Mutations in a minibinder against the phosphopantetheine attachment site from Micromonospora

The target was the phosphopantetheine attachment site from Micromonospora.

Target sequence: MNEALGTAPTPQDPPALESRIGAIWRDVLGVRDDSPPDATFLELQGQSISAVRIAGRIEEELGIEVDAAVLFEDPDLPTFIDLVMRRARSGQ

Starting binder sequence: SNAKKDAEDSDRLEELYARVRKLIDEAHENGELGSEALFEKVRKAIEEVFTDPIAYEFAVKTAIDVFADFAAEHGAQELLEDFKKFAEKLLQ

All structures and outcomes here were computed rather than measured, and real binding may differ.

Variant 1. The mutation modeled here was p.Glu14Lys, and it appeared to impair binding. In the parent, the best design so far, Glu14 on helix 1 lay against target Ile49 and formed a salt bridge with target Arg53. The variant could not be placed reliably, perhaps because lysine turned that attraction into repulsion. The starting design remained the parent.

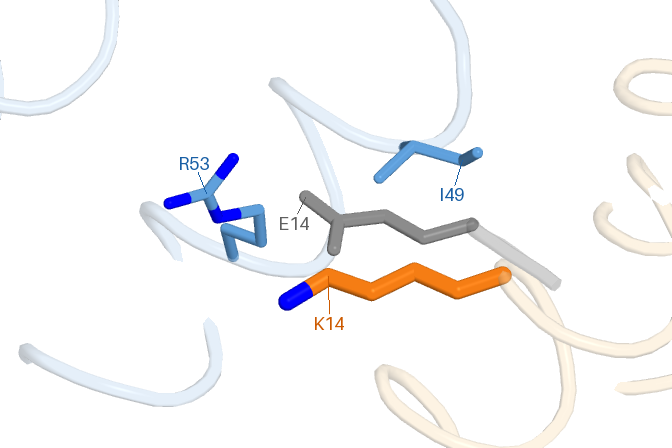
The p.Glu14Lys site, with the old side chain in gray, the new one in orange, and target Ile49 and Arg53 in blue. Only one of the repeated predictions is pictured each time, with dashes for its possible hydrogen bonds; a bond that most other predictions lack is treated as absent in the text.

Variant 2. After p.Ser10Ala, the binder was predicted to bind more tightly. Ser10 on helix 1 had only grazed target Ile49, Val52 and Arg53, whereas alanine settled against that arginine. A methyl group probably suited this sheltered spot better than a hydroxyl, and alanine also favors helices. This variant became the parent.

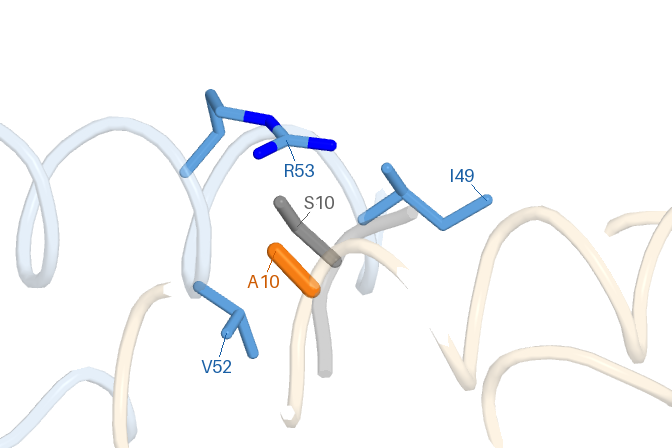
The p.Ser10Ala site with target Ile49, Val52 and Arg53.

Variant 3. With p.Glu14Asn in place, the binder fell far below the parent in predicted binding. No dependable binding pose emerged. Shorter than glutamate and uncharged, asparagine presumably could not replace the salt bridge to target Arg53 or the packing against target Ile49. The mutation was dropped.

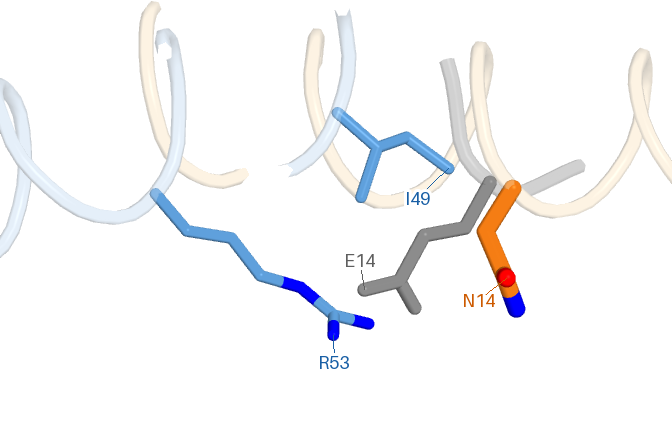
The p.Glu14Asn site with target Ile49 and Arg53.

Variant 4. The p.Asp69Gln variant was expected to bind more weakly than the parent. Asp69 on helix 3 had hydrogen-bonded to target Gln47, but glutamine found no lasting partner. Although an amide can form hydrogen bonds, its extra reach or missing charge may have suited this one poorly. Aspartate stayed.

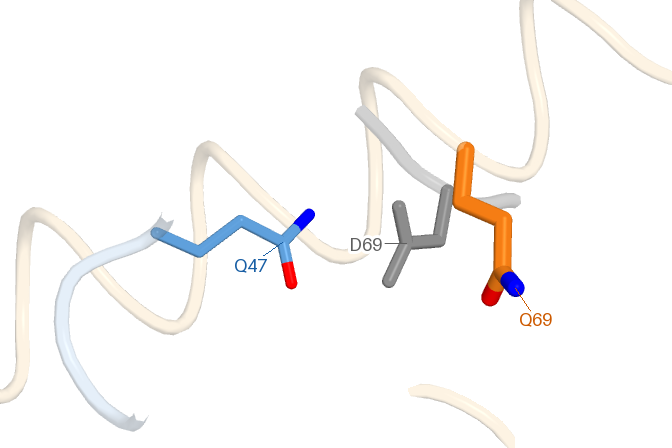
The p.Asp69Gln site with target Gln47.

Variant 5. For this binder, p.Ser1Tyr, p.Asp9Ile and p.Phe58Lys together greatly hindered predicted binding. Binder Ser1 and Asp9 had made only glancing contacts, while Phe58 on helix 3 had nestled against target Val52, Ala68, Ala69 and Phe72. A charge in that hydrophobic patch could explain the variant's uncertain placement, though no mutation was tested alone. None was kept.

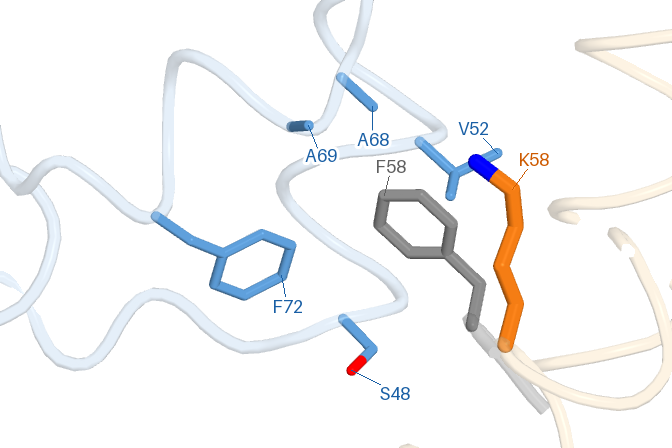
The p.Phe58Lys site with target Val52, Ala68, Ala69 and Phe72.

Variant 6. In the model, p.Thr62Lys appeared to leave the binder far worse at binding. Thr62 on helix 3 had rested against target Ile49, and the variant had no convincing pose. A long, charged side chain was probably hard to accommodate beside that hydrophobic residue. The parent stood.

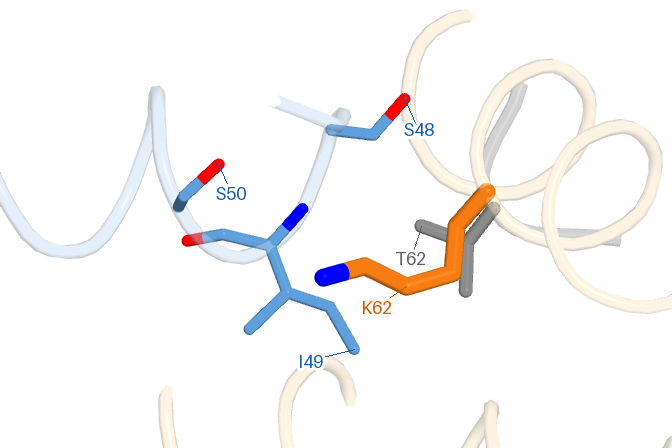
The p.Thr62Lys variant laid onto the parent's pose, with target Ser48, Ile49 and Ser50.

Variant 7. Modeled in this case were p.Ser1His, p.Glu14Met and p.Lys61Asn, which appeared to impair binding severely. The complex was poorly defined. Binder Ser1 and Lys61 had scarcely reached the target, so suspicion fell on losing the salt bridge from Glu14 to target Arg53, although the effects could not be separated. All were discarded.

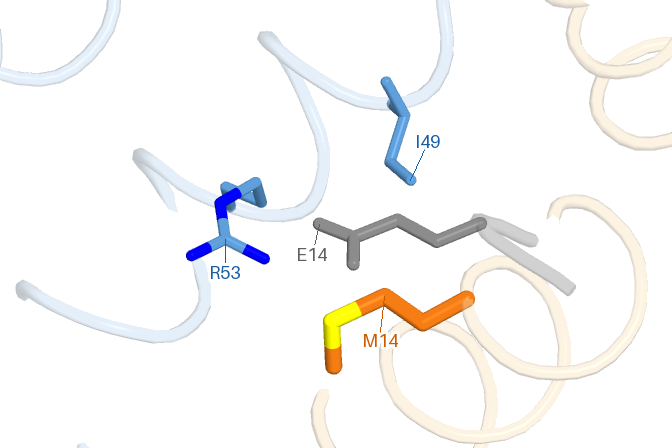
The p.Glu14Met site with target Ile49 and Arg53.

Variant 8. After p.Asp6Leu, predicted binding was far tighter. Asp6 on helix 1 had lain against target Gly56, close to the like charge of target Glu59. Leucine covered target Val52, Ala55 and Gly56, while binder Asn2 gained packing and a hydrogen bond with target Glu59. The mutation probably both relieved repulsion and buried nonpolar surface. This variant became the parent.

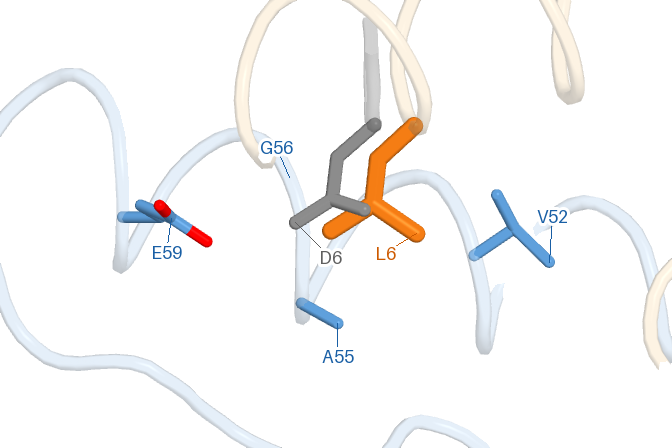
The p.Asp6Leu site with target Val52, Ala55, Gly56 and Glu59.

Variant 9. With p.Ile54Glu in place, the binder roughly matched the parent in predicted binding. Neither side chain at this helix 3 position made steady contact with the target, which may explain why so different a residue was tolerated. Isoleucine was retained.

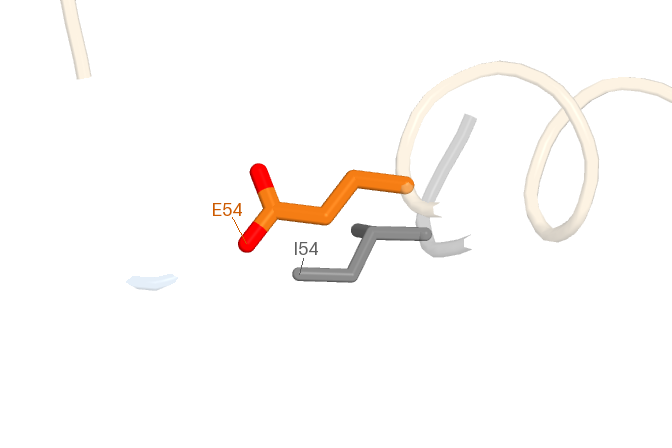
The p.Ile54Glu site, with no target residue near enough to draw.

Variant 10. The variant combining p.Ala10Pro, p.Glu14Asp and p.Lys61Glu was expected to bind far more weakly than the parent. Its position on the target was unresolved. Proline may have distorted helix 1, and the shorter aspartate may have struggled to reach target Arg53. Binder Lys61 had merely brushed target Ser48. No single cause was isolated, and the parent stood.

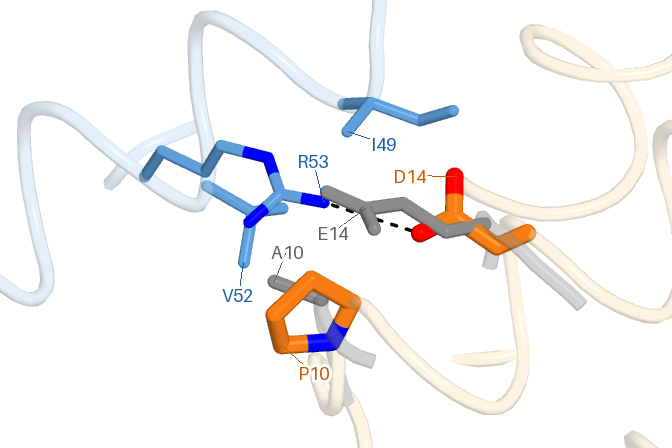
The p.Ala10Pro and p.Glu14Asp sites with target Ile49, Val52 and Arg53.

Variant 11. For this binder, p.Asn2Ser, p.Asp9Leu and p.Asp65Glu together helped predicted binding. On helix 1, Ser2 kept the hydrogen bond to target Glu59 without the packing, and Leu9 pressed against target Val52, which aspartate had hardly reached. On helix 3, Glu65 preserved the contacts with target Gln47 and Ser48 and added packing against the latter. Elsewhere, binder Leu13, Phe58 and Thr62 lost their packing against target Val52, Phe72 and Ile49, respectively. Credit could not be assigned to any one mutation, and all three entered the new parent.

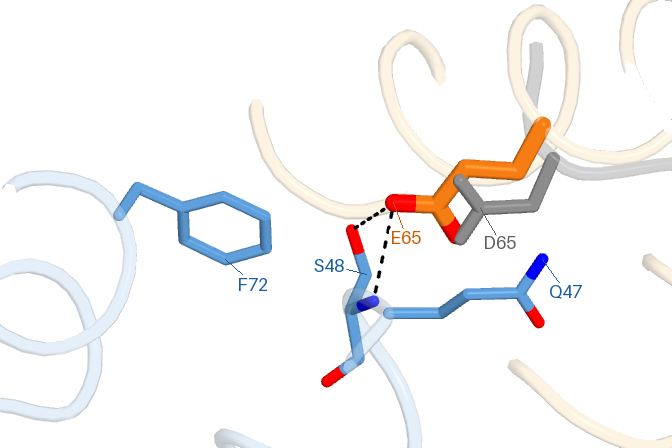
The p.Asp65Glu site with target Gln47, Ser48 and Phe72.

Variant 12. In the model, p.Ala37Lys left the binder about as good at binding as before. This helix 2 position had no consistent target contact with either residue, so the added charge probably had little to act on. The mutation was not carried forward.

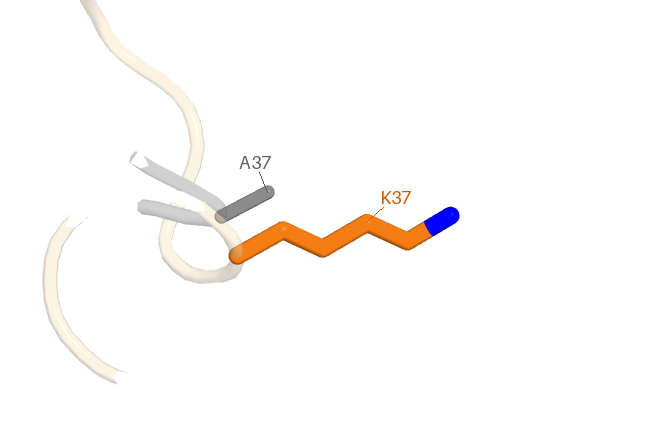
The p.Ala37Lys site, with no target residue close enough to show.

Variant 13. Here the modeled mutation was p.Gln77Glu, and it appeared to leave binding essentially unaffected. Neither glutamine nor glutamate engaged the target steadily from this site on helix 4, so there was apparently no interaction to gain or lose. The parent was unchanged.

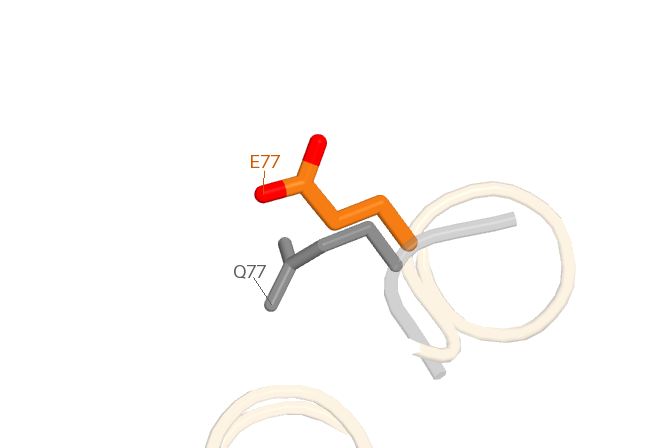
The p.Gln77Glu site, with no target residue within drawing range.

Variant 14. After p.Ala3Arg, the binder was predicted to bind more loosely. Ala3 on helix 1 had fitted against target Glu59 and Glu60, whereas arginine only skimmed them. Opposite charges did not produce a salt bridge, and a small residue's close fit seemed to matter more. Alanine stayed.

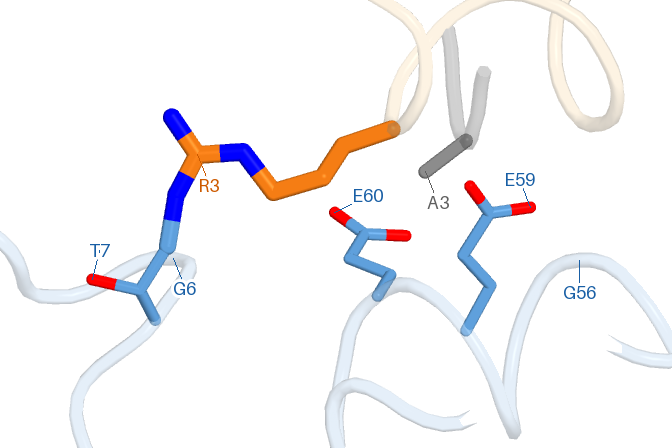
The p.Ala3Arg site with target Gly56, Glu59 and Glu60.

Variant 15. With p.Leu6Phe in place, the binder underperformed the parent in predicted binding. Phenylalanine still met target Val52 and Gly56 but lost target Ala55, although binder Leu13 regained contact with target Val52. The flat ring probably fitted this patch less well than branched leucine, which was retained.

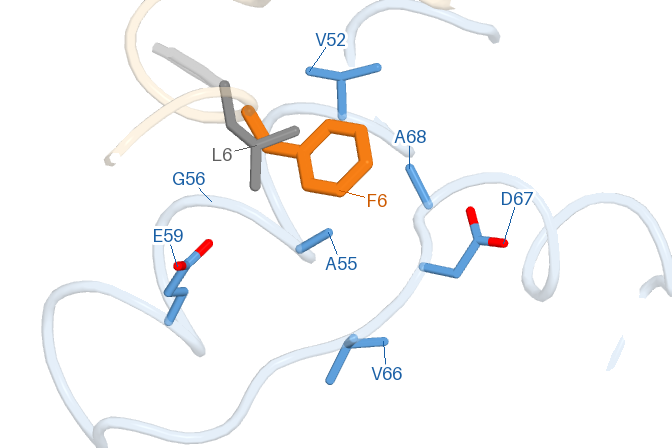
The p.Leu6Phe site with target Val52, Ala55, Gly56 and their neighbors.

Variant 16. The p.Ala10Met variant was expected to bind much more weakly than the parent. Binder Ala10 had been tucked against target Val52 and Arg53, and methionine yielded no trustworthy pose. Together with the earlier gain from serine to alanine, this suggested room for only a small nonpolar side chain. The mutation was dropped.

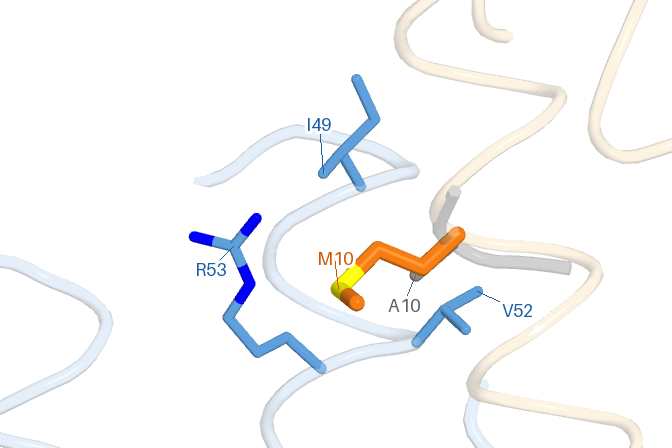
The p.Ala10Met site with target Ile49, Val52 and Arg53.

Variant 17. For this binder, the reversion p.Glu65Asp was predicted to be roughly binding-neutral. Aspartate kept the packing against target Gln47 and the hydrogen bond to the backbone of target Ser48, but lost the other contacts with that serine. Binder Thr62 again met target Ile49. By inference, the gain in variant 11 owed more to binder Leu9, Ser2 or both. Glutamate remained in the parent.

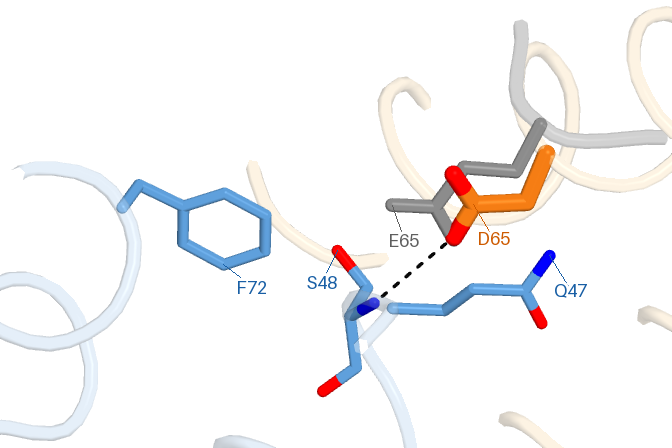
The p.Glu65Asp site with target Gln47, Ser48 and Phe72.

Variant 18. In the model, p.Leu9Thr, p.Glu14Pro and p.Lys61Gln left the binder far worse at binding. No reliable arrangement was found. Threonine offered less hydrophobic surface to target Val52, while proline removed the charge facing target Arg53 and may have bent helix 1. Binder Lys61 had made only marginal contact. Their separate effects remained unknown, and none was kept.

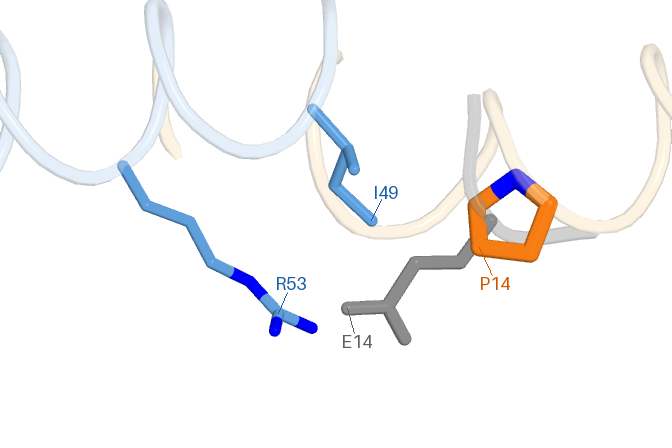
The p.Glu14Pro site with target Ile49 and Arg53.

The best design overall was variant 11, carrying p.Asn2Ser, p.Asp6Leu, p.Asp9Leu, p.Ser10Ala and p.Asp65Glu. Its interface was modeled with confidence, and its predicted binding was far better than that of the starting design.

Final binder sequence: SSAKKLAELADRLEELYARVRKLIDEAHENGELGSEALFEKVRKAIEEVFTDPIAYEFAVKTAIEVFADFAAEHGAQELLEDFKKFAEKLLQ

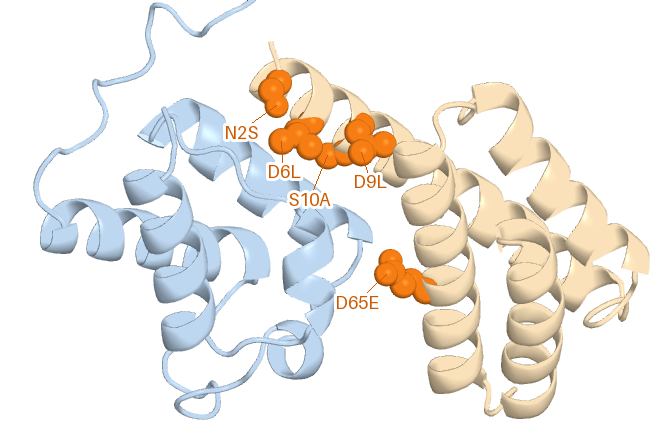
The final complex, with the target in pale blue, the binder in pale orange and side chains that differ from the start as orange spheres.

Against this target, the predictions favored a binder whose helix 1 laid well-fitted nonpolar side chains around target Val52: leucine at position 6, alanine at 10 and probably leucine at 9. Binder Leu13 and Tyr17 covered target Ile49, and binder Asp11 paired with target Arg53, though none of these was varied. Glutamate was favored at binder position 14, also bridging to that arginine, and every variant that replaced it fared worse.

On helix 3, the predictions favored aspartate at 69 for target Gln47, either acidic residue at 65 for target Ser48, and probably phenylalanine at 58 for the hydrophobic patch. They disfavored long side chains at binder positions 3 and 10, lysine at 62, an acid or aromatic ring in place of leucine at 6 and, judging only from combined mutations, proline within helix 1.